The binding site on this Zn-dependent protease from unclassified Spartobacteria poses a mixed chemical problem. Its helices offer greasy leucine, isoleucine and valine side chains among many charged ones, mostly glutamates. A binder has to cover the greasy surface without stranding charges away from water.

The target's sequence: MKFDGDINAPFSHLLRLAEDELLDTLTALPAEICETLRSVPVILEEFPSPEALDDGIADDQLGVFEGGTTADSGIPQPPRIVLWLGNLWDMCEADEAAYREEVRVTLLHEFGHFLGWDEADLFDRGLE

The starting 64-residue minibinder: MPFPRLLDNAEERARADEIVREARAAGLSQRETLMAAFEYVWEVTFKRTGRRRRRRLREARYAR

Folding the sequences together gives this model.
Amino acid sequence: MKFDGDINAPFSHLLRLAEDELLDTLTALPAEICETLRSVPVILEEFPSPEALDDGIADDQLGVFEGGTTADSGIPQPPRIVLWLGNLWDMCEADEAAYREEVRVTLLHEFGHFLGWDEADLFDRGLE
Amino acid sequence: MPFPRLLDNAEERARADEIVREARAAGLSQRETLMAAFEYVWEVTFKRTGRRRRRRLREARYAR
Repeated sequence: MKFDGDINAPFSHLLRLAEDELLDTLTALPAEICETLRSVPVILEEFPSPEALDDGIADDQLGVFEGGTTADSGIPQPPRIVLWLGNLWDMCEADEAAYREEVRVTLLHEFGHFLGWDEADLFDRGLE
Repeated sequence: MPFPRLLDNAEERARADEIVREARAAGLSQRETLMAAFEYVWEVTFKRTGRRRRRRLREARYAR
């Protein structure tokens, strides 16, 4: 791959890989999960914006879920997932296969929050 | 692609579909059914990325 192993790969490359992975992940999911995940906007950014940092996002954060979960009652805020592709690329040390895997894992992690799971839920279930 | 996801596609998908069918037969709500299927999908996905992802999740604590 032209940029495999390149820690300075352009964002357009990271974005193309992430978009391909999102499609592959949706295709691999059971229909119920796929339909539900499609209802949540997934925003792909390189690094947290200054506004996000001011709101408490760590500069090396991989993703976030914001908004109402499936467990909420009433009128929740619209849900969204943000993935920070530059941080994912850095964590994977420019390994494209690892990067695509972490994009999938981070997406599903944030989707778990949409379903109402906290970090302990995600951690405990991943151990088994 | 260096590692095809055949196991995720065929056997794991069939397993997740079975979980959905069993949850519906047991009378679980749509939300409960979704969560049961997701639990399996998450378990499979997390184990494949193993130690690196587990360490990262512990270190990068995110608020919901």

All structures and outcomes here are computed predictions, untested at the bench. Each variant is built on the current lead, the best design so far, and compared with it. Swaps always belong to the binder, while three-letter residue names refer to the target unless marked otherwise.

## R13L and T45N

Is the R13L, T45N variant predicted to be the better binder? No, it comes out worse, with no reliable placement on the target. Binder Arg13 only grazes the surface, whereas binder Thr45 rests on Val105 and Leu108. The more polar asparagine may suit that greasy spot poorly.

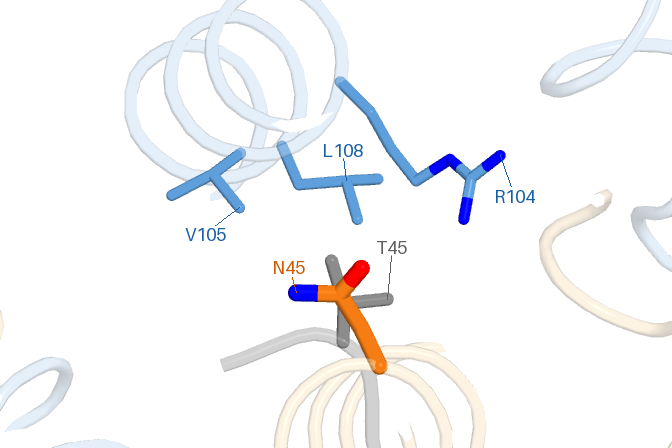
T45N near Val105 and Leu108, with the old side chain gray, the new one orange and target residues blue. Only one of the repeated predictions is pictured each time, with dashes for its possible hydrogen bonds; a bond that most other predictions lack is treated as absent in the text.

## V41F and R48K

Weaker or stronger with V41F and R48K? Weaker, in the model. On the binder's second helix, the new ring keeps Leu29 and trades Pro30 for Thr25, Ala28 and Leu108, while R48K removes a close like-charge encounter with Arg104. However, the binder shifts and loses contacts elsewhere, perhaps to make room for the ring.

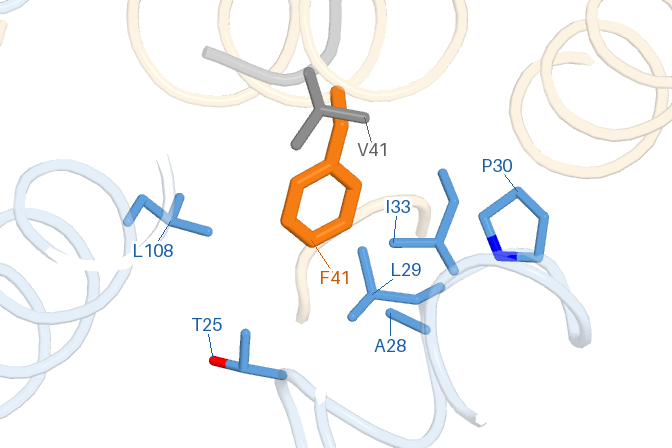
V41F among Thr25, Ala28, Leu29, Pro30 and Leu108.

## F38K and R56V

With F38K and R56V, is binding predicted to drop? Yes, steeply, and the binder's position becomes uncertain. Binder Phe38 sits against Leu108, Phe111, Gly112, Leu115 and Trp117, a nonpolar patch where lysine's charge is probably costly. Valine also cannot reproduce the salt bridge from binder Arg56 to Asp60.

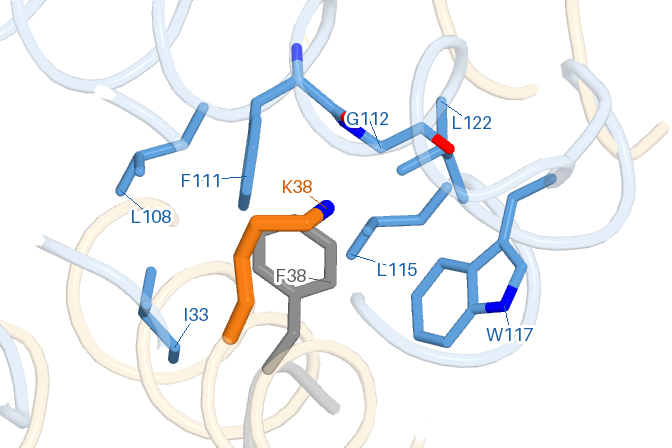
F38K, laid onto the earlier pose, near Leu108, Phe111, Leu115 and Trp117.

## N9W and R54L

Could N9W and R54L weaken the interaction? Unlikely; it is expected to stay similar. The loop tryptophan finds Ala28, while position 54, in the binder's third helix, keeps Leu127 but lets go of Phe123. Gains and losses may cancel.

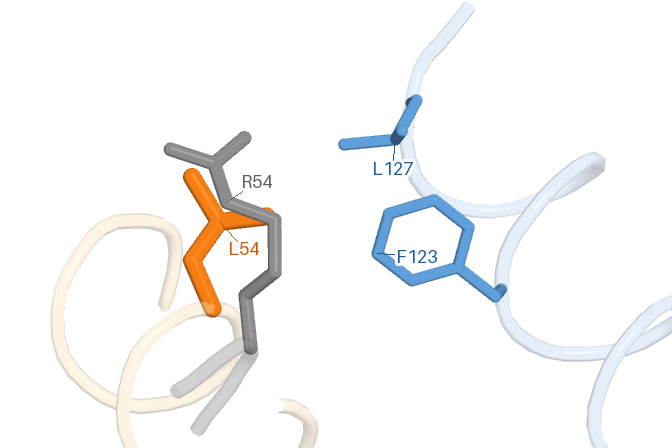
R54L beside Phe123 and Leu127.

## F38I and R53H

What do F38I and R53H do to the interaction? They are predicted to loosen it, leaving no dependable pose. Isoleucine is greasy, but branches near the backbone and may fit the ring's patch badly. Binder Arg53's salt bridge to Glu102 and hydrogen bond to Thr106 are also at stake, so either swap could be responsible.

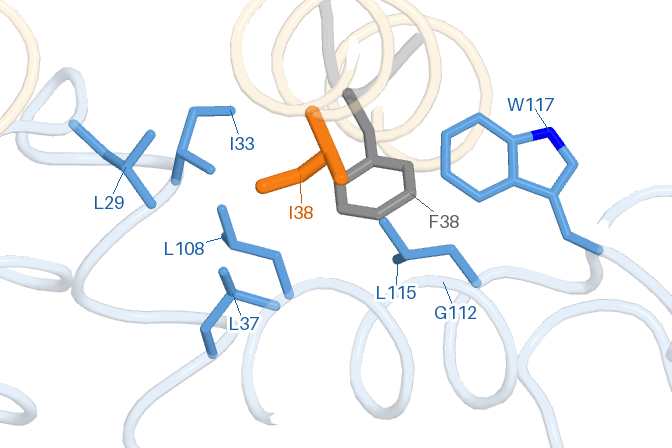
F38I near Ile33, Leu108, Leu115 and Trp117.

## L34F and R53L

Is the L34F, R53L variant predicted to bind better? No, about equally. Phenylalanine adds Leu37 to the existing contacts with Ile33, Thr36 and Leu115. Leucine at binder position 53 gives up Glu102 and Thr106, suggesting that those polar links are dispensable or offset by new packing.

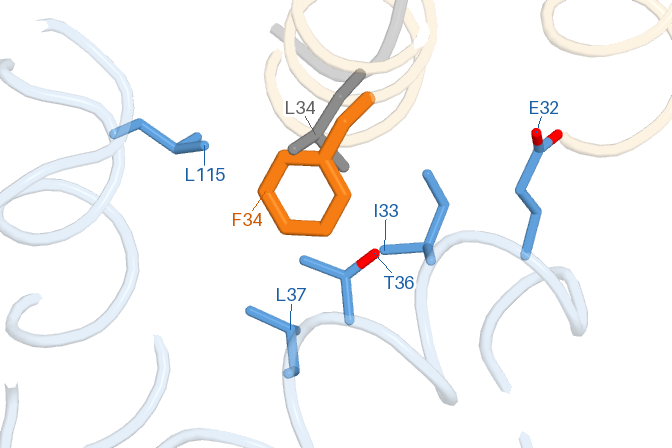
L34F against Ile33, Thr36, Leu37 and Leu115.

## F38N and E39L

Is the binder weaker or stronger with F38N and E39L? Much weaker, by prediction, and no trustworthy complex emerges. Asparagine offers the nonpolar patch a small polar group, and leucine cannot keep binder Glu39's salt bridge to Arg125. Both plausibly hurt.

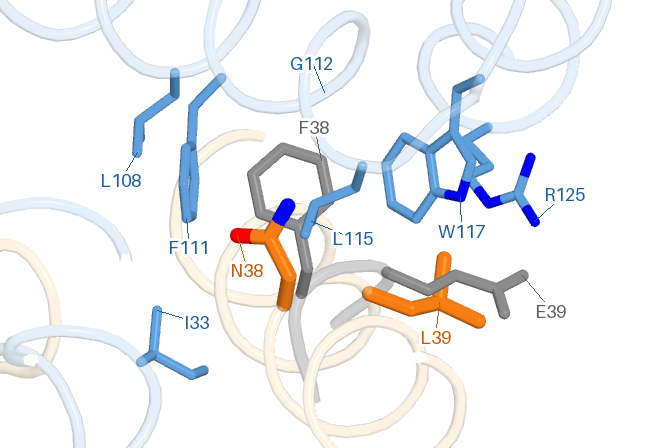
F38N and E39L near Leu115, Trp117 and Arg125.

## K47E and R53Q

Suppose K47E and R53Q go in: is binding predicted to fall? No, it stays level. Binder Lys47 merely brushes Gly126, so has little to lose. Glutamine at 53 retains Val105 without Glu102 or Thr106, another hint that the salt bridge is optional.

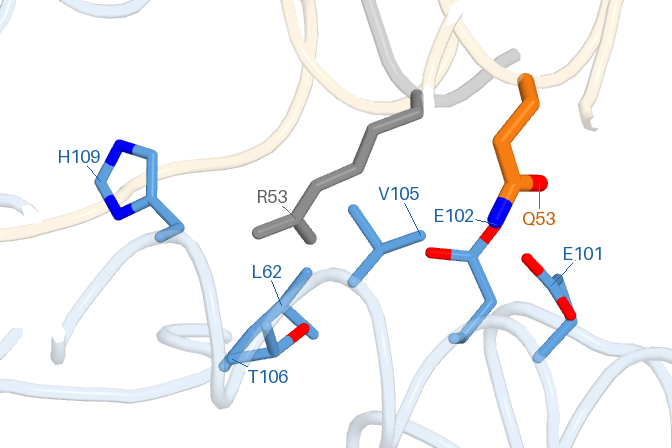
R53Q near Glu102, Val105 and Thr106.

## R24E and F38L

Could R24E and F38L weaken binding? Yes, the model says they likely do, and it cannot place the binder confidently. R24E turns Glu32's salt-bridge partner in the binder's first helix into a like charge. Leucine may also fill the ring's space poorly, but the effects cannot be separated.

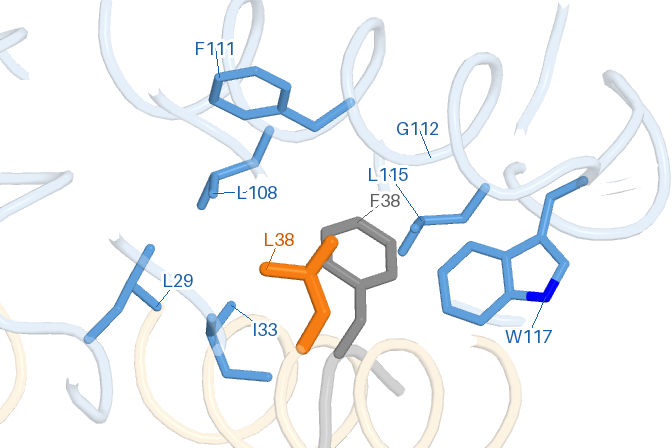
F38L near Leu108, Phe111, Leu115 and Trp117.

## F38R and R64K

How do F38R and R64K affect the interaction? They loosen it greatly in the prediction, with no settled pose. The binder's terminal Arg64 lies against His113, but the likelier problem is a charge facing the greasy patch, as with F38K.

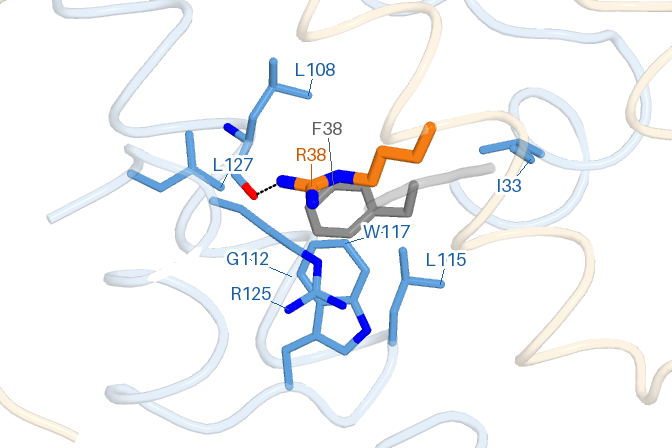
F38R near Leu108, Leu115 and Trp117.

## V41M and R56K

Do V41M and R56K make a better predicted binder? No, a worse one, whose placement is unclear. Methionine may crowd the spot where binder Val41 meets Leu29 and Pro30. Lysine keeps binder Arg56's charge, but may not match its hold on both the side chain and backbone of Asp60.

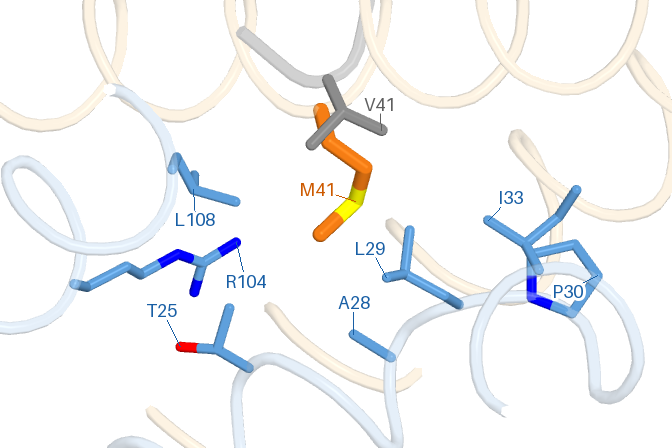
V41M near Leu29, Pro30 and Leu108.

## R5H and L57K

Weaker or stronger with R5H and L57K? Neither, as modelled. Histidine gives up the binder loop's salt bridges to Glu21 and Glu101, though it may also ease repulsion from Arg104. Lysine loses the leucine's contact with His109, with no evident net cost.

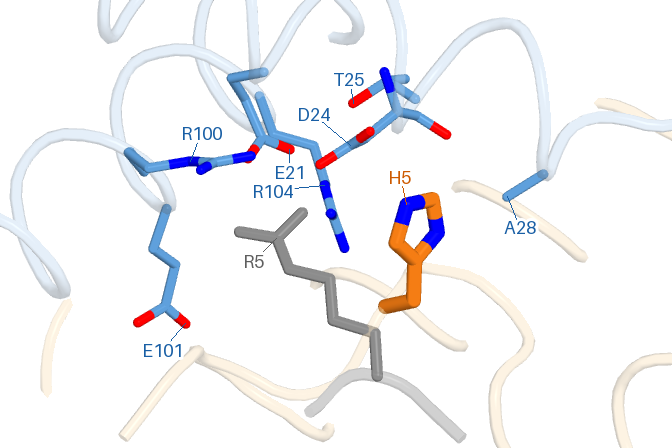
R5H near Glu21, Glu101 and Arg104.

## F46M and L57M

If F46M and L57M are introduced, is binding predicted to drop? No, it rises, and this variant becomes the current lead. Methionine at binder position 46 keeps Gly126 and adds Val105, while the one at 57 has no steady hold on His109 here. A flexible chain reaching more surface at 46 is a plausible explanation, though neither swap is tried alone.

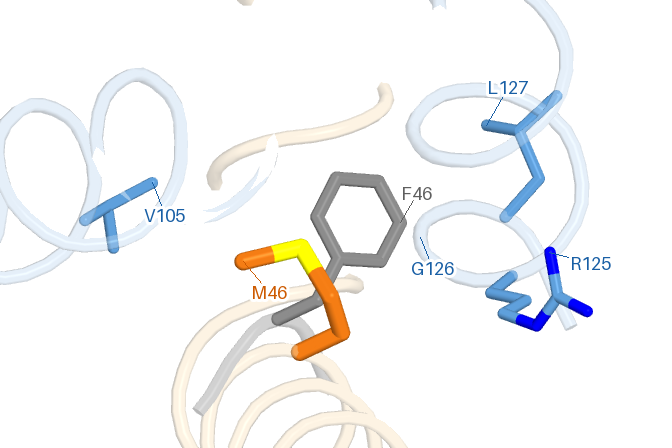
F46M beside Val105 and Gly126.

## M1S and P4S

Could M1S and P4S weaken the interaction? Unlikely; they are predicted to strengthen it greatly, and both join the current lead. Neither original residue has a steady target contact. Binder Ser1 still has none, but binder Ser4 hydrogen-bonds to Arg104 through both backbone and side chain.

Nearby, binder Pro2 and Phe3 settle on the target's Met1, with the ring also reaching Leu17. Binder Arg5 loses its bridge to Glu21 but escapes the like charges of Arg100 and Arg104. Removing a rigid proline may let the whole loop lie closer.

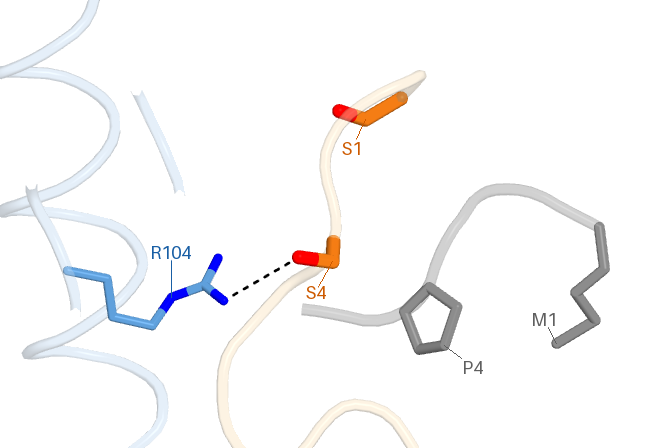
P4S and M1S with Arg104, the old binder laid onto the new pose.

## D17G and F38M

What do D17G and F38M do to binding? They tighten it in the model, and both pass into the current lead. Binder position 17 only skims Pro30, before and after. Methionine at 38 keeps Leu115 and exchanges the ring's other partners for Ile33 and Leu37. Being nonpolar and unbranched, it may adapt where isoleucine and leucine seem not to, although D17G could contribute too.

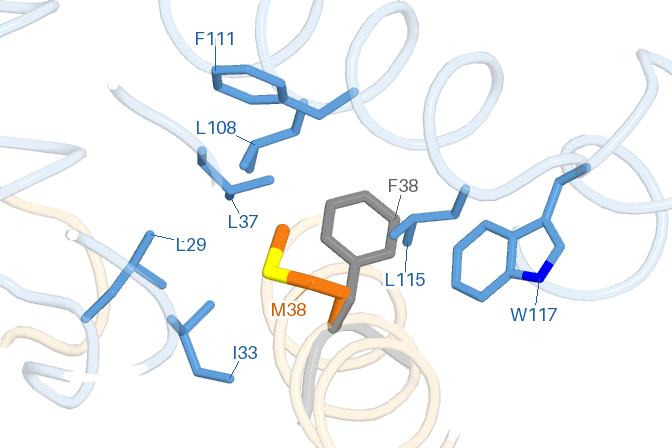
F38M among Ile33, Leu37 and Leu115.

## V41I and A60G

Is the V41I, A60G variant predicted to be the better binder? No, it is far worse. Isoleucine touches Leu29 and Leu108, just as valine now does, while glycine loses alanine's contact with Leu62 and may destabilize the binder's third helix. Binder Phe3 and Leu6 also lose packing. The local contacts alone do not explain so large a drop.

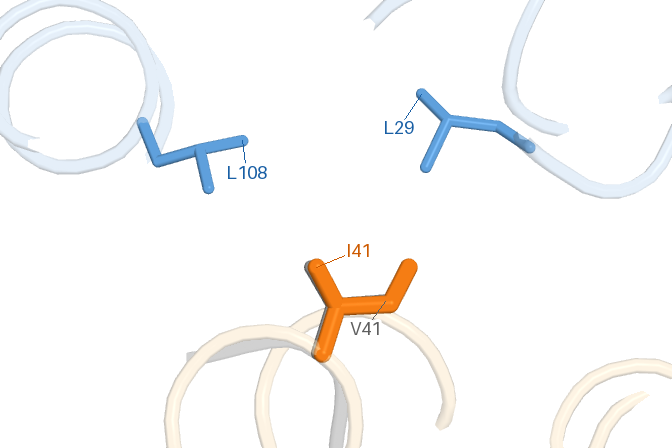
V41I beside Leu29 and Leu108.

## E43R and A63G

Is binding weaker or stronger with E43R and A63G? Neither, by prediction, so the current lead stands. Arginine reaches Glu128 where glutamate only grazes Arg125. Binder position 63 goes from brushing Asp60 to backbone hydrogen bonds with the target's Gly63 and Phe65. These added contacts bring no clear benefit.

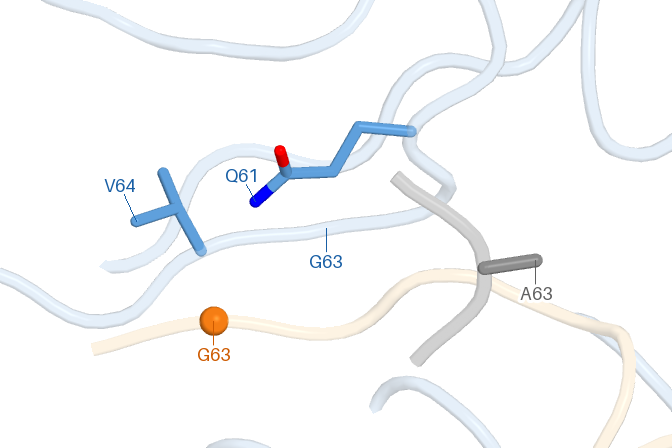
A63G near the target's Gln61, Gly63 and Val64, the old binder laid onto the new pose.

## What this target wants

The best design carries M1S, P4S, D17G, F38M, F46M and L57M. It is predicted to bind far better than the start, with a confidently modelled interface.

Its sequence: SPFSRLLDNAEERARAGEIVREARAAGLSQRETLMAAMEYVWEVTMKRTGRRRRRRMREARYAR

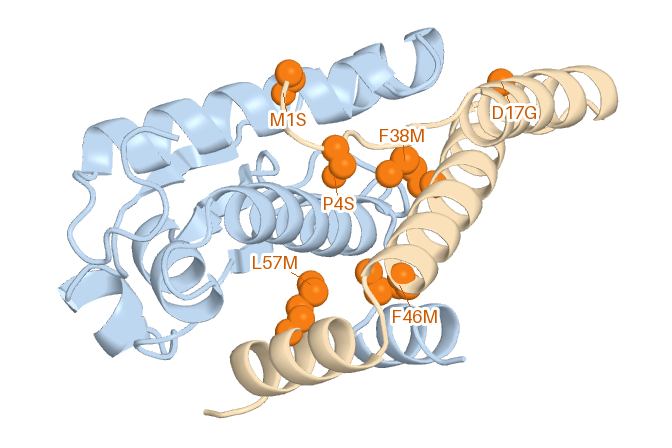
The final complex, with the target pale blue, the binder pale orange and side chains changed from the start as orange spheres.

The predictions favor a greasy face on the binder's second helix. Binder Leu34 and Met38 cover Ile33, Leu37 and Leu115; binder Val41, Trp42 and Thr45 gather on Leu108; and binder Met46 reaches Val105. Around them, binder Arg24 pairs with Glu32, and binder Glu39 with Arg125. The largest gain comes with an opening loop whose serine at 4 bonds to Arg104 and whose phenylalanine at 3 lies on Leu17.

On the binder, the predictions favor methionine or phenylalanine at 38, compact valine at 41, and keeping Arg56 and Ala60, while positions 53 and 57 look more forgiving. Since every swap comes with a partner, these preferences are inferences. The most consistent warnings are against extra bulk at 41 and, above all, a charged or polar side chain at 38.